An arginine stands out on the target surface considered here, a positive charge beside a patch of leucines and phenylalanines, with glutamates around the rim. The target is an Hpt domain-containing protein from Halocynthiibacter, possibly just one domain of it, and the binder is a 68-residue minibinder. Every structure and binding outcome below is computed, and nothing has been measured.

Target sequence: MDPKHQAAHATLEAAIAKATHLPVLDALVVAQFVELLGEKRAVFLVSEFTSEIEALSTRLESVLHLNELTPMRGDLHQASGAAATFGLRRLRAIVLALEQDYHSQGTVCFVELAALLRGLMQISSLEFRAAASNSEN

Starting binder: SQREIDIRRAKRFLEYLDRNREMLSYGFLLSMFRRLGKEFVEILYEQAQKNPKLSDKIRNVVEEVYHE

Backbone model:
């Protein structure tokens, strides 16, 4: 009870820091997704997701304060669900953190967060392709 | 055969999406299905017709994309 009550007061900064500790991929989810669609379709869908993350990152570059994330909530929700489906665990956690409410952003700079998201998407795509290739039927 | 493999995949894929439907937005599902290719979407549509337990959410997305 008490730990969950304390988590309700977390800052965006703390949520982002926690998310960056997660593995890049959820290996079981990736393997399942690849099995259900085959490597070629699965890799293609993840590669197409890069443009959605790029668009979110570009919008983040204009954000100064937490309340400016509100118009993005629908796109953040869609991206979070997509990342969960693909098994992009770290990316999902960061996007999901951006979807939540906080009392403070802490020292978060959204230009730097946008760069983090772009970099993480590149790493996620690379690792997904490697994992998909190794999952051979 | 390849078609038989795709039929099994489509059936399992629809069941997977249906189990996870609460975290999947309608817009994401549309976007994803539009990228799967017409051959696979046709198979998804056929499998959706054969699955009476499929939720309206997943069924409606498949039908919308199939008829585009």
């Amino acid at each position: 009870m008490d730990p969950k009550h304390q988590a309700a007061h977390a800052t965006l900064e703390a949520a982002i820091a926690k998310a960056t500790h997660l593995p890049v991929l959820d290996a079981l989810v990736v393997a399942q997704f690849v099995e259900l669609l085959g490597e070629k379709r699965a890799v293609f869908l993840v590669s197409e997701f890069t443009s959605e993350i790029e668009a979110l990152s570009t919008r983040l570059e204009s954000v100064l304060h937490l309340n400016e994330l509100t118009p993005m909530r629908g796109d953040l929700h869609q991206a979070s669900g997509a990342a969960a489906t693909f098994g992009l665990r770290r990316l999902r956690a960061i996007v999901l953190a951006l979807e939540q409410d906080y009392h403070s952003q802490g020292t978060v700079c959204f230009v730097e967060l946008a760069a983090l998201l772009r970099g993480l998407m590149q790493i996620s795509s690379l690792e997904f392709r490697a994992a998909a290739s190794n999952s051979e039927n | 055969s390849q078609r038989e493999i795709d039929i099994r995949r489509a059936k399992r894929f629809l069941e997977y999406l249906d189990r996870n439907r609460e975290m999947l937005s309608y817009g994401f599902l549309l976007s994803m299905f539009r990228r799967l290719g017409k051959e696979f979407v046709e198979i998804l549509y056929e499998q959706a017709q054969k699955n009476p337990k499929l939720s309206d959410k997943i069924r409606n997305v498949v039908e919308e994309v199939y008829h585009e």

The arginine is the target's R41. Each step applies one or two mutations to the incumbent, the best design so far, which at first is the starting binder.

What happens when the binder changes from F to M at position 13 and from S to L at position 25? Computed binding goes down sharply. In the first helix, F13 rests on the target's F33, L36 and L37, whereas methionine misses F33. The new loop leucine sits more closely against the target's H77 and Q78. Losing the ring may outweigh that gain, but the two effects cannot be separated.

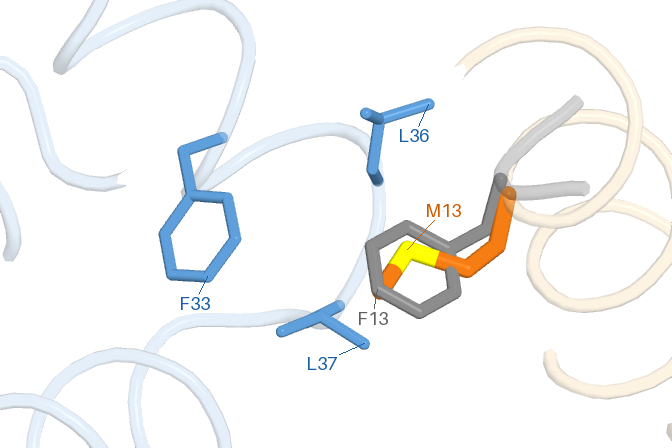
F to M at position 13 near the target's F33, L36 and L37, with the old side chain gray, the new one orange and target residues blue. In every panel, a dashed line is a polar contact in that particular model; the description keeps to bonds found in a majority of the models.

What does L to S at position 36, in the second helix, do? It is predicted to destabilize the complex greatly. The binder's leucine lies against the target's L37 and L45, and with serine no reliable arrangement emerges. A small polar group probably leaves these greasy side chains uncovered.

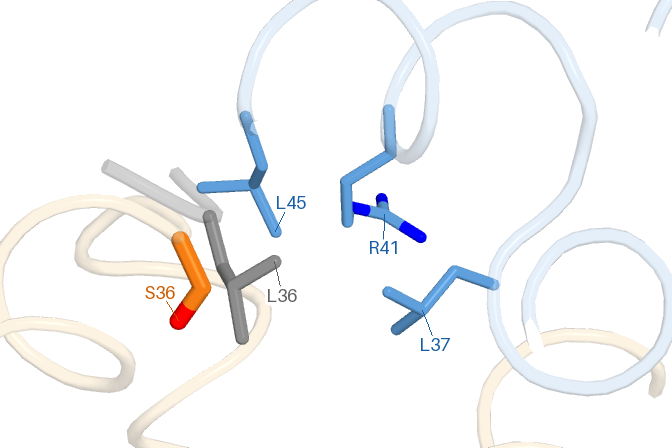
L to S at position 36, with the target's L37, R41 and L45.

How does L to Y at position 24, in the first loop, fare? It scores below the incumbent. Leucine only grazes the target's G81 and T85, while tyrosine leans on T85 and hydrogen-bonds to it. The binder's M23, however, loses the target's A84. The larger ring may displace its neighbors, so a new hydrogen bond need not be a net gain.

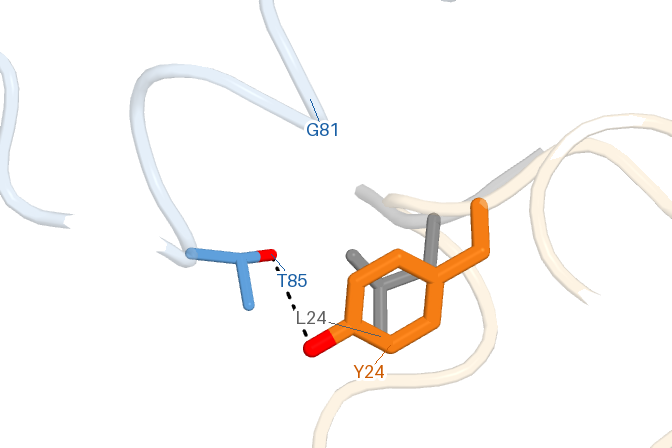
L to Y at position 24, with the target's G81 and T85.

What follows from F to V at position 28, in the second helix? The mutation is expected to hurt badly. The phenylalanine nestles among the target's Q78, A82, T85 and F86, and the valine variant cannot be placed with confidence. Valine is hydrophobic too, but likely too short to fill this space.

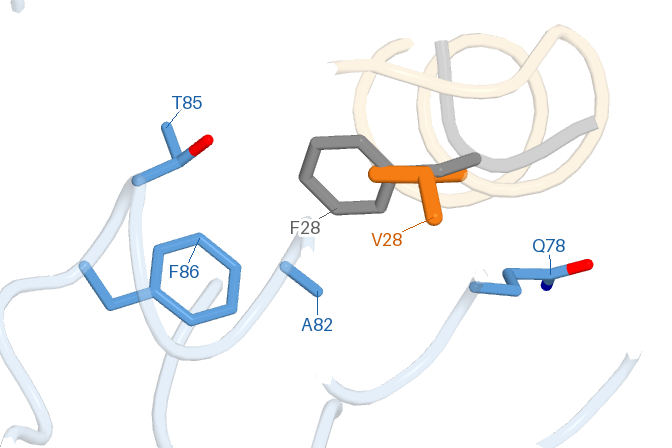
F to V at position 28, with the target's Q78, A82, T85 and F86.

What about R to E at position 12, in the first helix? Computed binding goes down. Arginine forms a salt bridge with the target's E35 and lies along its L36, while glutamate merely brushes that leucine. The reversal presumably trades an attraction for an unfavorable pairing of acids.

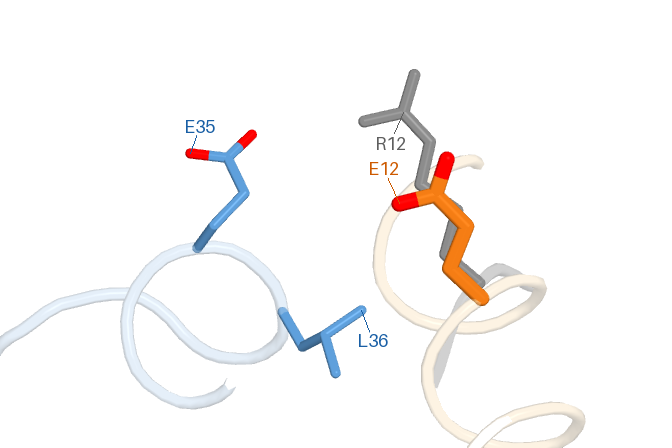
R to E at position 12, with the target's E35 and L36.

How do R to A at position 19 and P to G at position 52 act together? The pair scores below the incumbent. Only a faint touch between the binder's R19 and the target's Q32 disappears, and position 52, in a loop, has no lasting contact either way. The contacts explain little, though glycine might loosen the binder's fold.

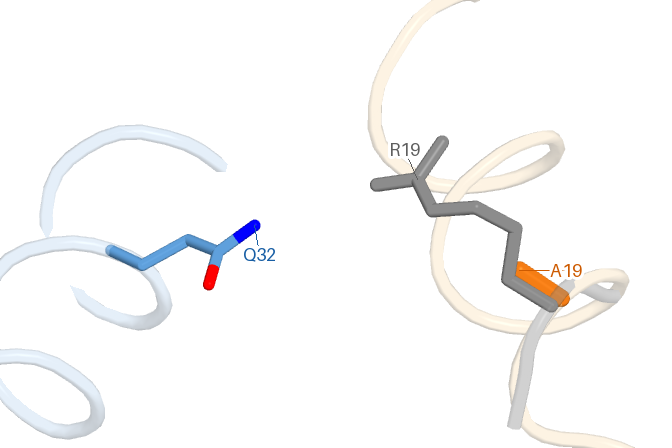
R to A at position 19, with the target's Q32.

What is the effect of Y to R at position 16, in the first helix? The model predicts a strongly destabilized complex. Tyrosine lies against the target's Q32 and L36. Arginine keeps that leucine and hydrogen-bonds to Q32, while the binder's M23 loses the target's A84. A flexible, charged chain seems a poor substitute for the broad ring.

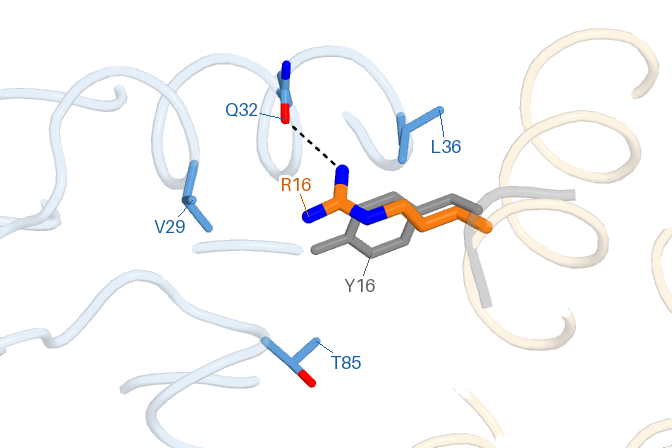
Y to R at position 16, with the target's V29, Q32, L36 and T85.

Where does F to K at position 13 lead? Computed binding goes down steeply. In place of a ring settled on the target's F33, L36 and L37, there is no trustworthy docking at all. Burying a charge against this nonpolar patch is probably costly.

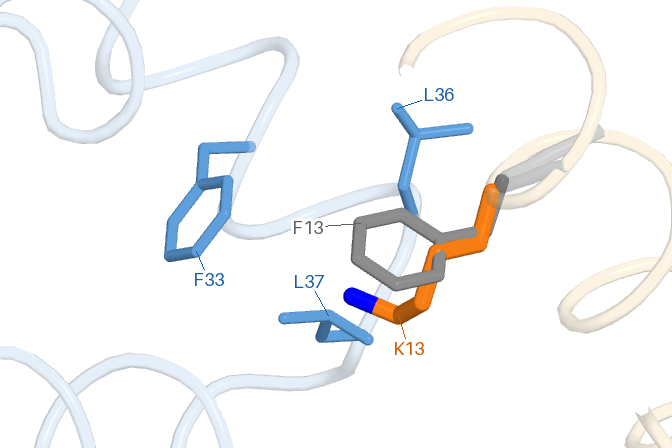
F to K at position 13, overlaid on the earlier design's pose, with the target's F33, L36 and L37.

What comes of Y to F at position 16 with F to I at position 40? The combination scores far below the incumbent. The binder's Y16 touches the target's Q32 and L36, and its F40, in the third helix, covers the target's L37 and R41. The variant has no dependable pose, and the missing hydroxyl, the missing ring or both could be responsible.

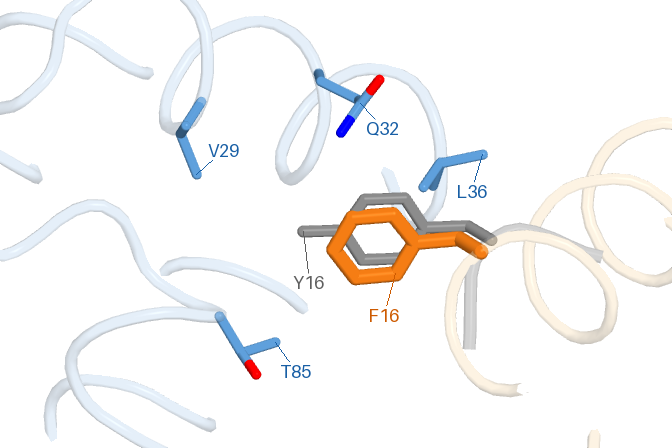
Y to F at position 16, with the target's V29, Q32, L36 and T85.

And D to E at position 6 with D to E at position 18, both in the first helix? Computed binding goes up, and this design becomes the incumbent. Position 6 keeps its salt bridge to the target's R41, position 18 stays off the interface, and the binder's R12 slips off the target's L36. Glutamate's longer reach or its greater liking for helices may help, but neither mutation can be credited alone.

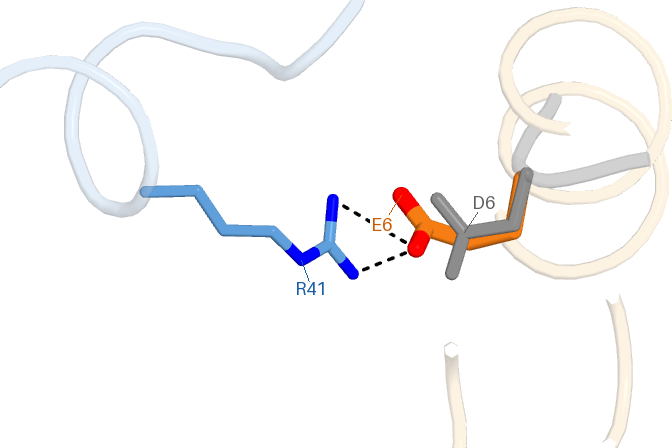
D to E at position 6, with the target's R41.

What does E to I at position 6 do? It is expected to hurt greatly. The salt bridge to the target's R41 vanishes, and isoleucine finds no steady partner. The binder's R12 regains the target's L36, while its R9 loses L37. A hydrocarbon cannot balance the arginine's charge, which plausibly explains the drop.

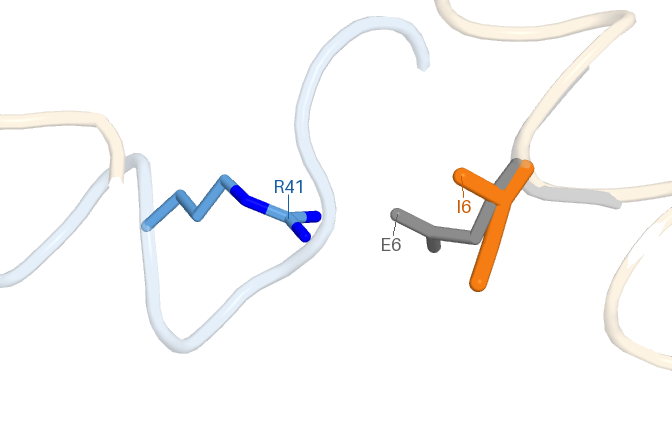
E to I at position 6, with the target's R41.

How does the complex respond to M to G at position 32, in the second helix? It is predicted to be severely destabilized. Methionine rests on the target's L45, and with glycine the binder's placement becomes uncertain. Removing the side chain likely opens a gap and may weaken the helix too.

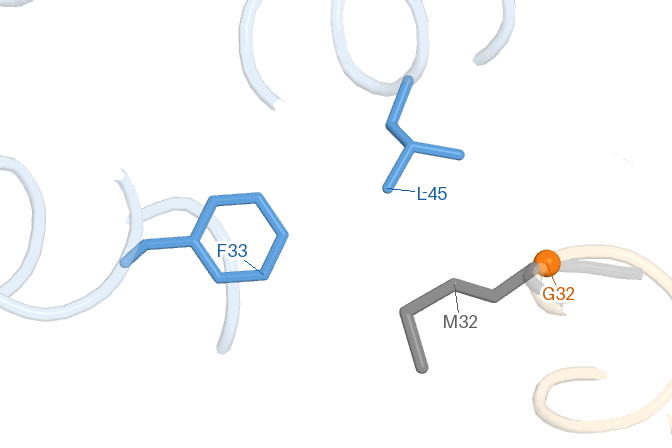
M to G at position 32, overlaid on the earlier design's pose, with the target's F33 and L45.

What if F to M at position 28 accompanies F to L at position 40? Computed binding goes down a long way. One ring leaves the hollow by the target's A82 and F86, the other leaves its L37 and R41, and no convincing pose remains. Both replacements are hydrophobic, suggesting that size or shape matters at one or both sites.

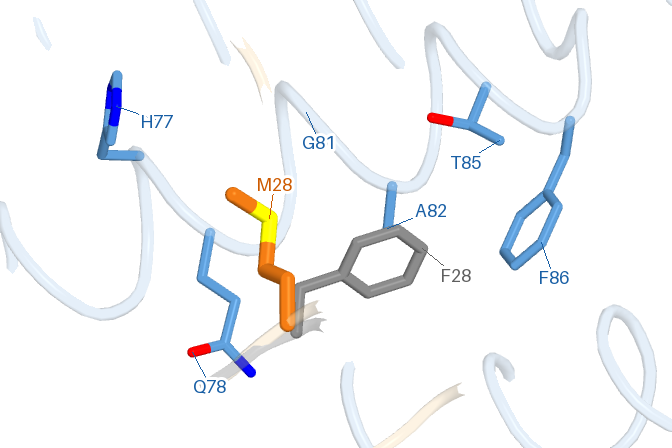
F to M at position 28, overlaid on the earlier design's pose, with the target's H77, Q78, G81, A82, T85 and F86.

How does E to Q at position 6 compare? It scores far below the incumbent. The salt bridge with the target's R41 becomes a neutral hydrogen bond, and the binder's F28 loses the target's T85. Glutamine has nearly the shape of glutamate, so this result, like isoleucine's, points to the negative charge as what counts.

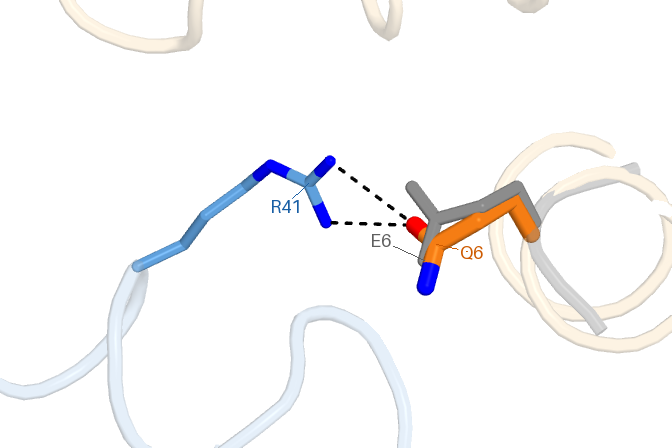
E to Q at position 6, with the target's R41.

What results from L to I at position 29, in the second helix? The mutation is expected to help, and it is carried forward. Neither side chain stays in touch with the target. Elsewhere, the binder's Y16 now reaches the target's T85, and its S25 hydrogen-bonds to the target's Q78. A shift in the binder's internal packing may seat these residues better.

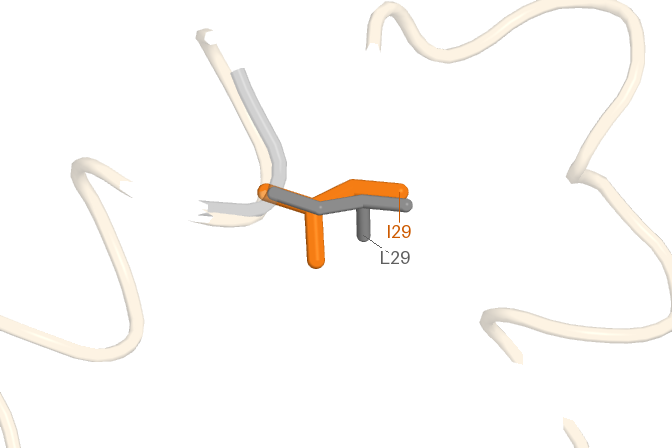
L to I at position 29, with no target residue close enough to be drawn.

What happens with F to E at position 40? Computed binding goes down heavily. The ring over the target's L37 and R41 is gone, and the model cannot settle on a pose. Although an acid might seem to suit the arginine, this position appears to need a broad nonpolar face.

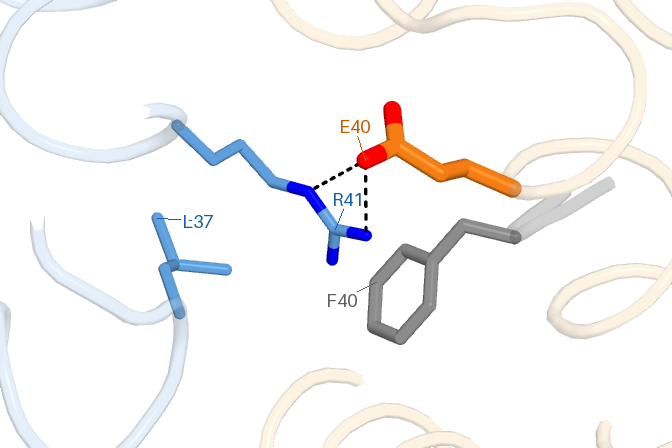
F to E at position 40, with the target's L37 and R41.

How do E to Q at position 22 and F to I at position 40 fare together? They are predicted to destabilize the complex substantially. Position 22, in the first helix, has no stable contact before or after. Isoleucine still meets the target's R41 but misses L37. That loss is the likelier cause, although this mutation is never tested alone.

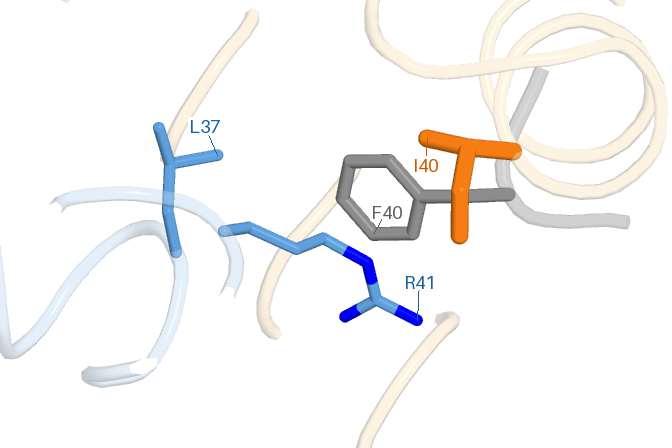
F to I at position 40, with the target's L37 and R41.

What do Y to H at position 16 and Q to K at position 49 bring? The variant scores far below the incumbent. The tyrosine by now touches the target's L36 and T85 and hydrogen-bonds to T85, whereas histidine retains only the leucine. Position 49, in the third helix, stays clear of the target. The shorter ring may be responsible, but the lysine cannot be ruled out.

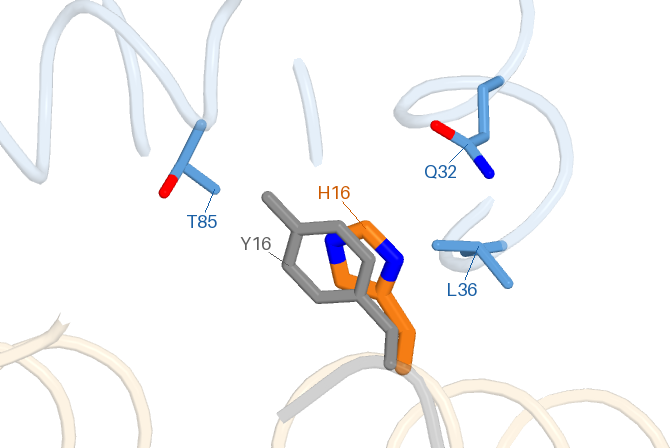
Y to H at position 16, with the target's Q32, L36 and T85.

What does S to W at position 31, in the second helix, do? Computed binding goes up, making this the incumbent. Serine has no lasting contact, but tryptophan spreads across the target's L45, E48, F49, E52 and F86 and hydrogen-bonds to E52. The indole seems well suited to a vacant nonpolar surface with an acidic edge.

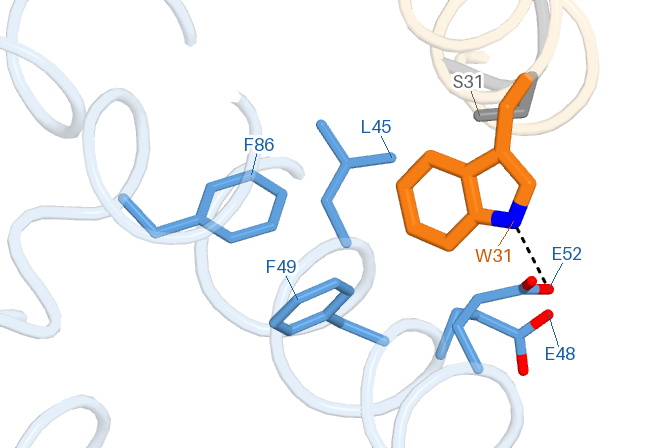
S to W at position 31, with the target's L45, E48, F49, E52 and F86.

This design is the best overall, carrying D to E at positions 6 and 18, L to I at position 29 and S to W at position 31. It scores far above the starting binder, and its interface is predicted with confidence.

Final binder: SQREIEIRRAKRFLEYLERNREMLSYGFILWMFRRLGKEFVEILYEQAQKNPKLSDKIRNVVEEVYHE

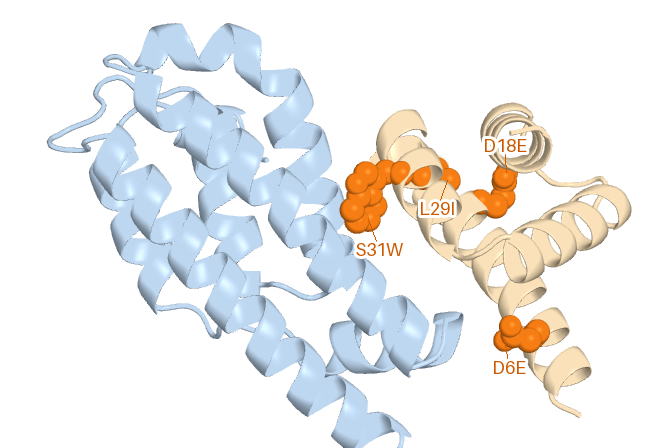
The whole final complex, with the target pale blue, the binder pale orange and the side chains that differ from the start as orange spheres.

For this target, the predictions favor a broad hydrophobic center with matched charges at its edges. On the binder, that means phenylalanines at 13 and 40 over the target's L36 and L37 patch, another at 28 beside the target's A82 and F86, and tyrosine at 16 reaching the target's T85. The binder's M32 and L36 cover the target's L45, and its W31 extends the interface to the target's F49 and E52. Behind the interface, isoleucine is preferred to leucine at binder position 29.

At the rim, the predictions favor an acid at binder position 6 facing the target's R41 and arginine at 12 facing the target's E35. The binder's R35 also pairs with the target's E48, though it is never varied. They weigh against shrinking the central side chains, putting charges in place of the aromatic rings, neutralizing position 6, reversing position 12 or placing tyrosine at 24.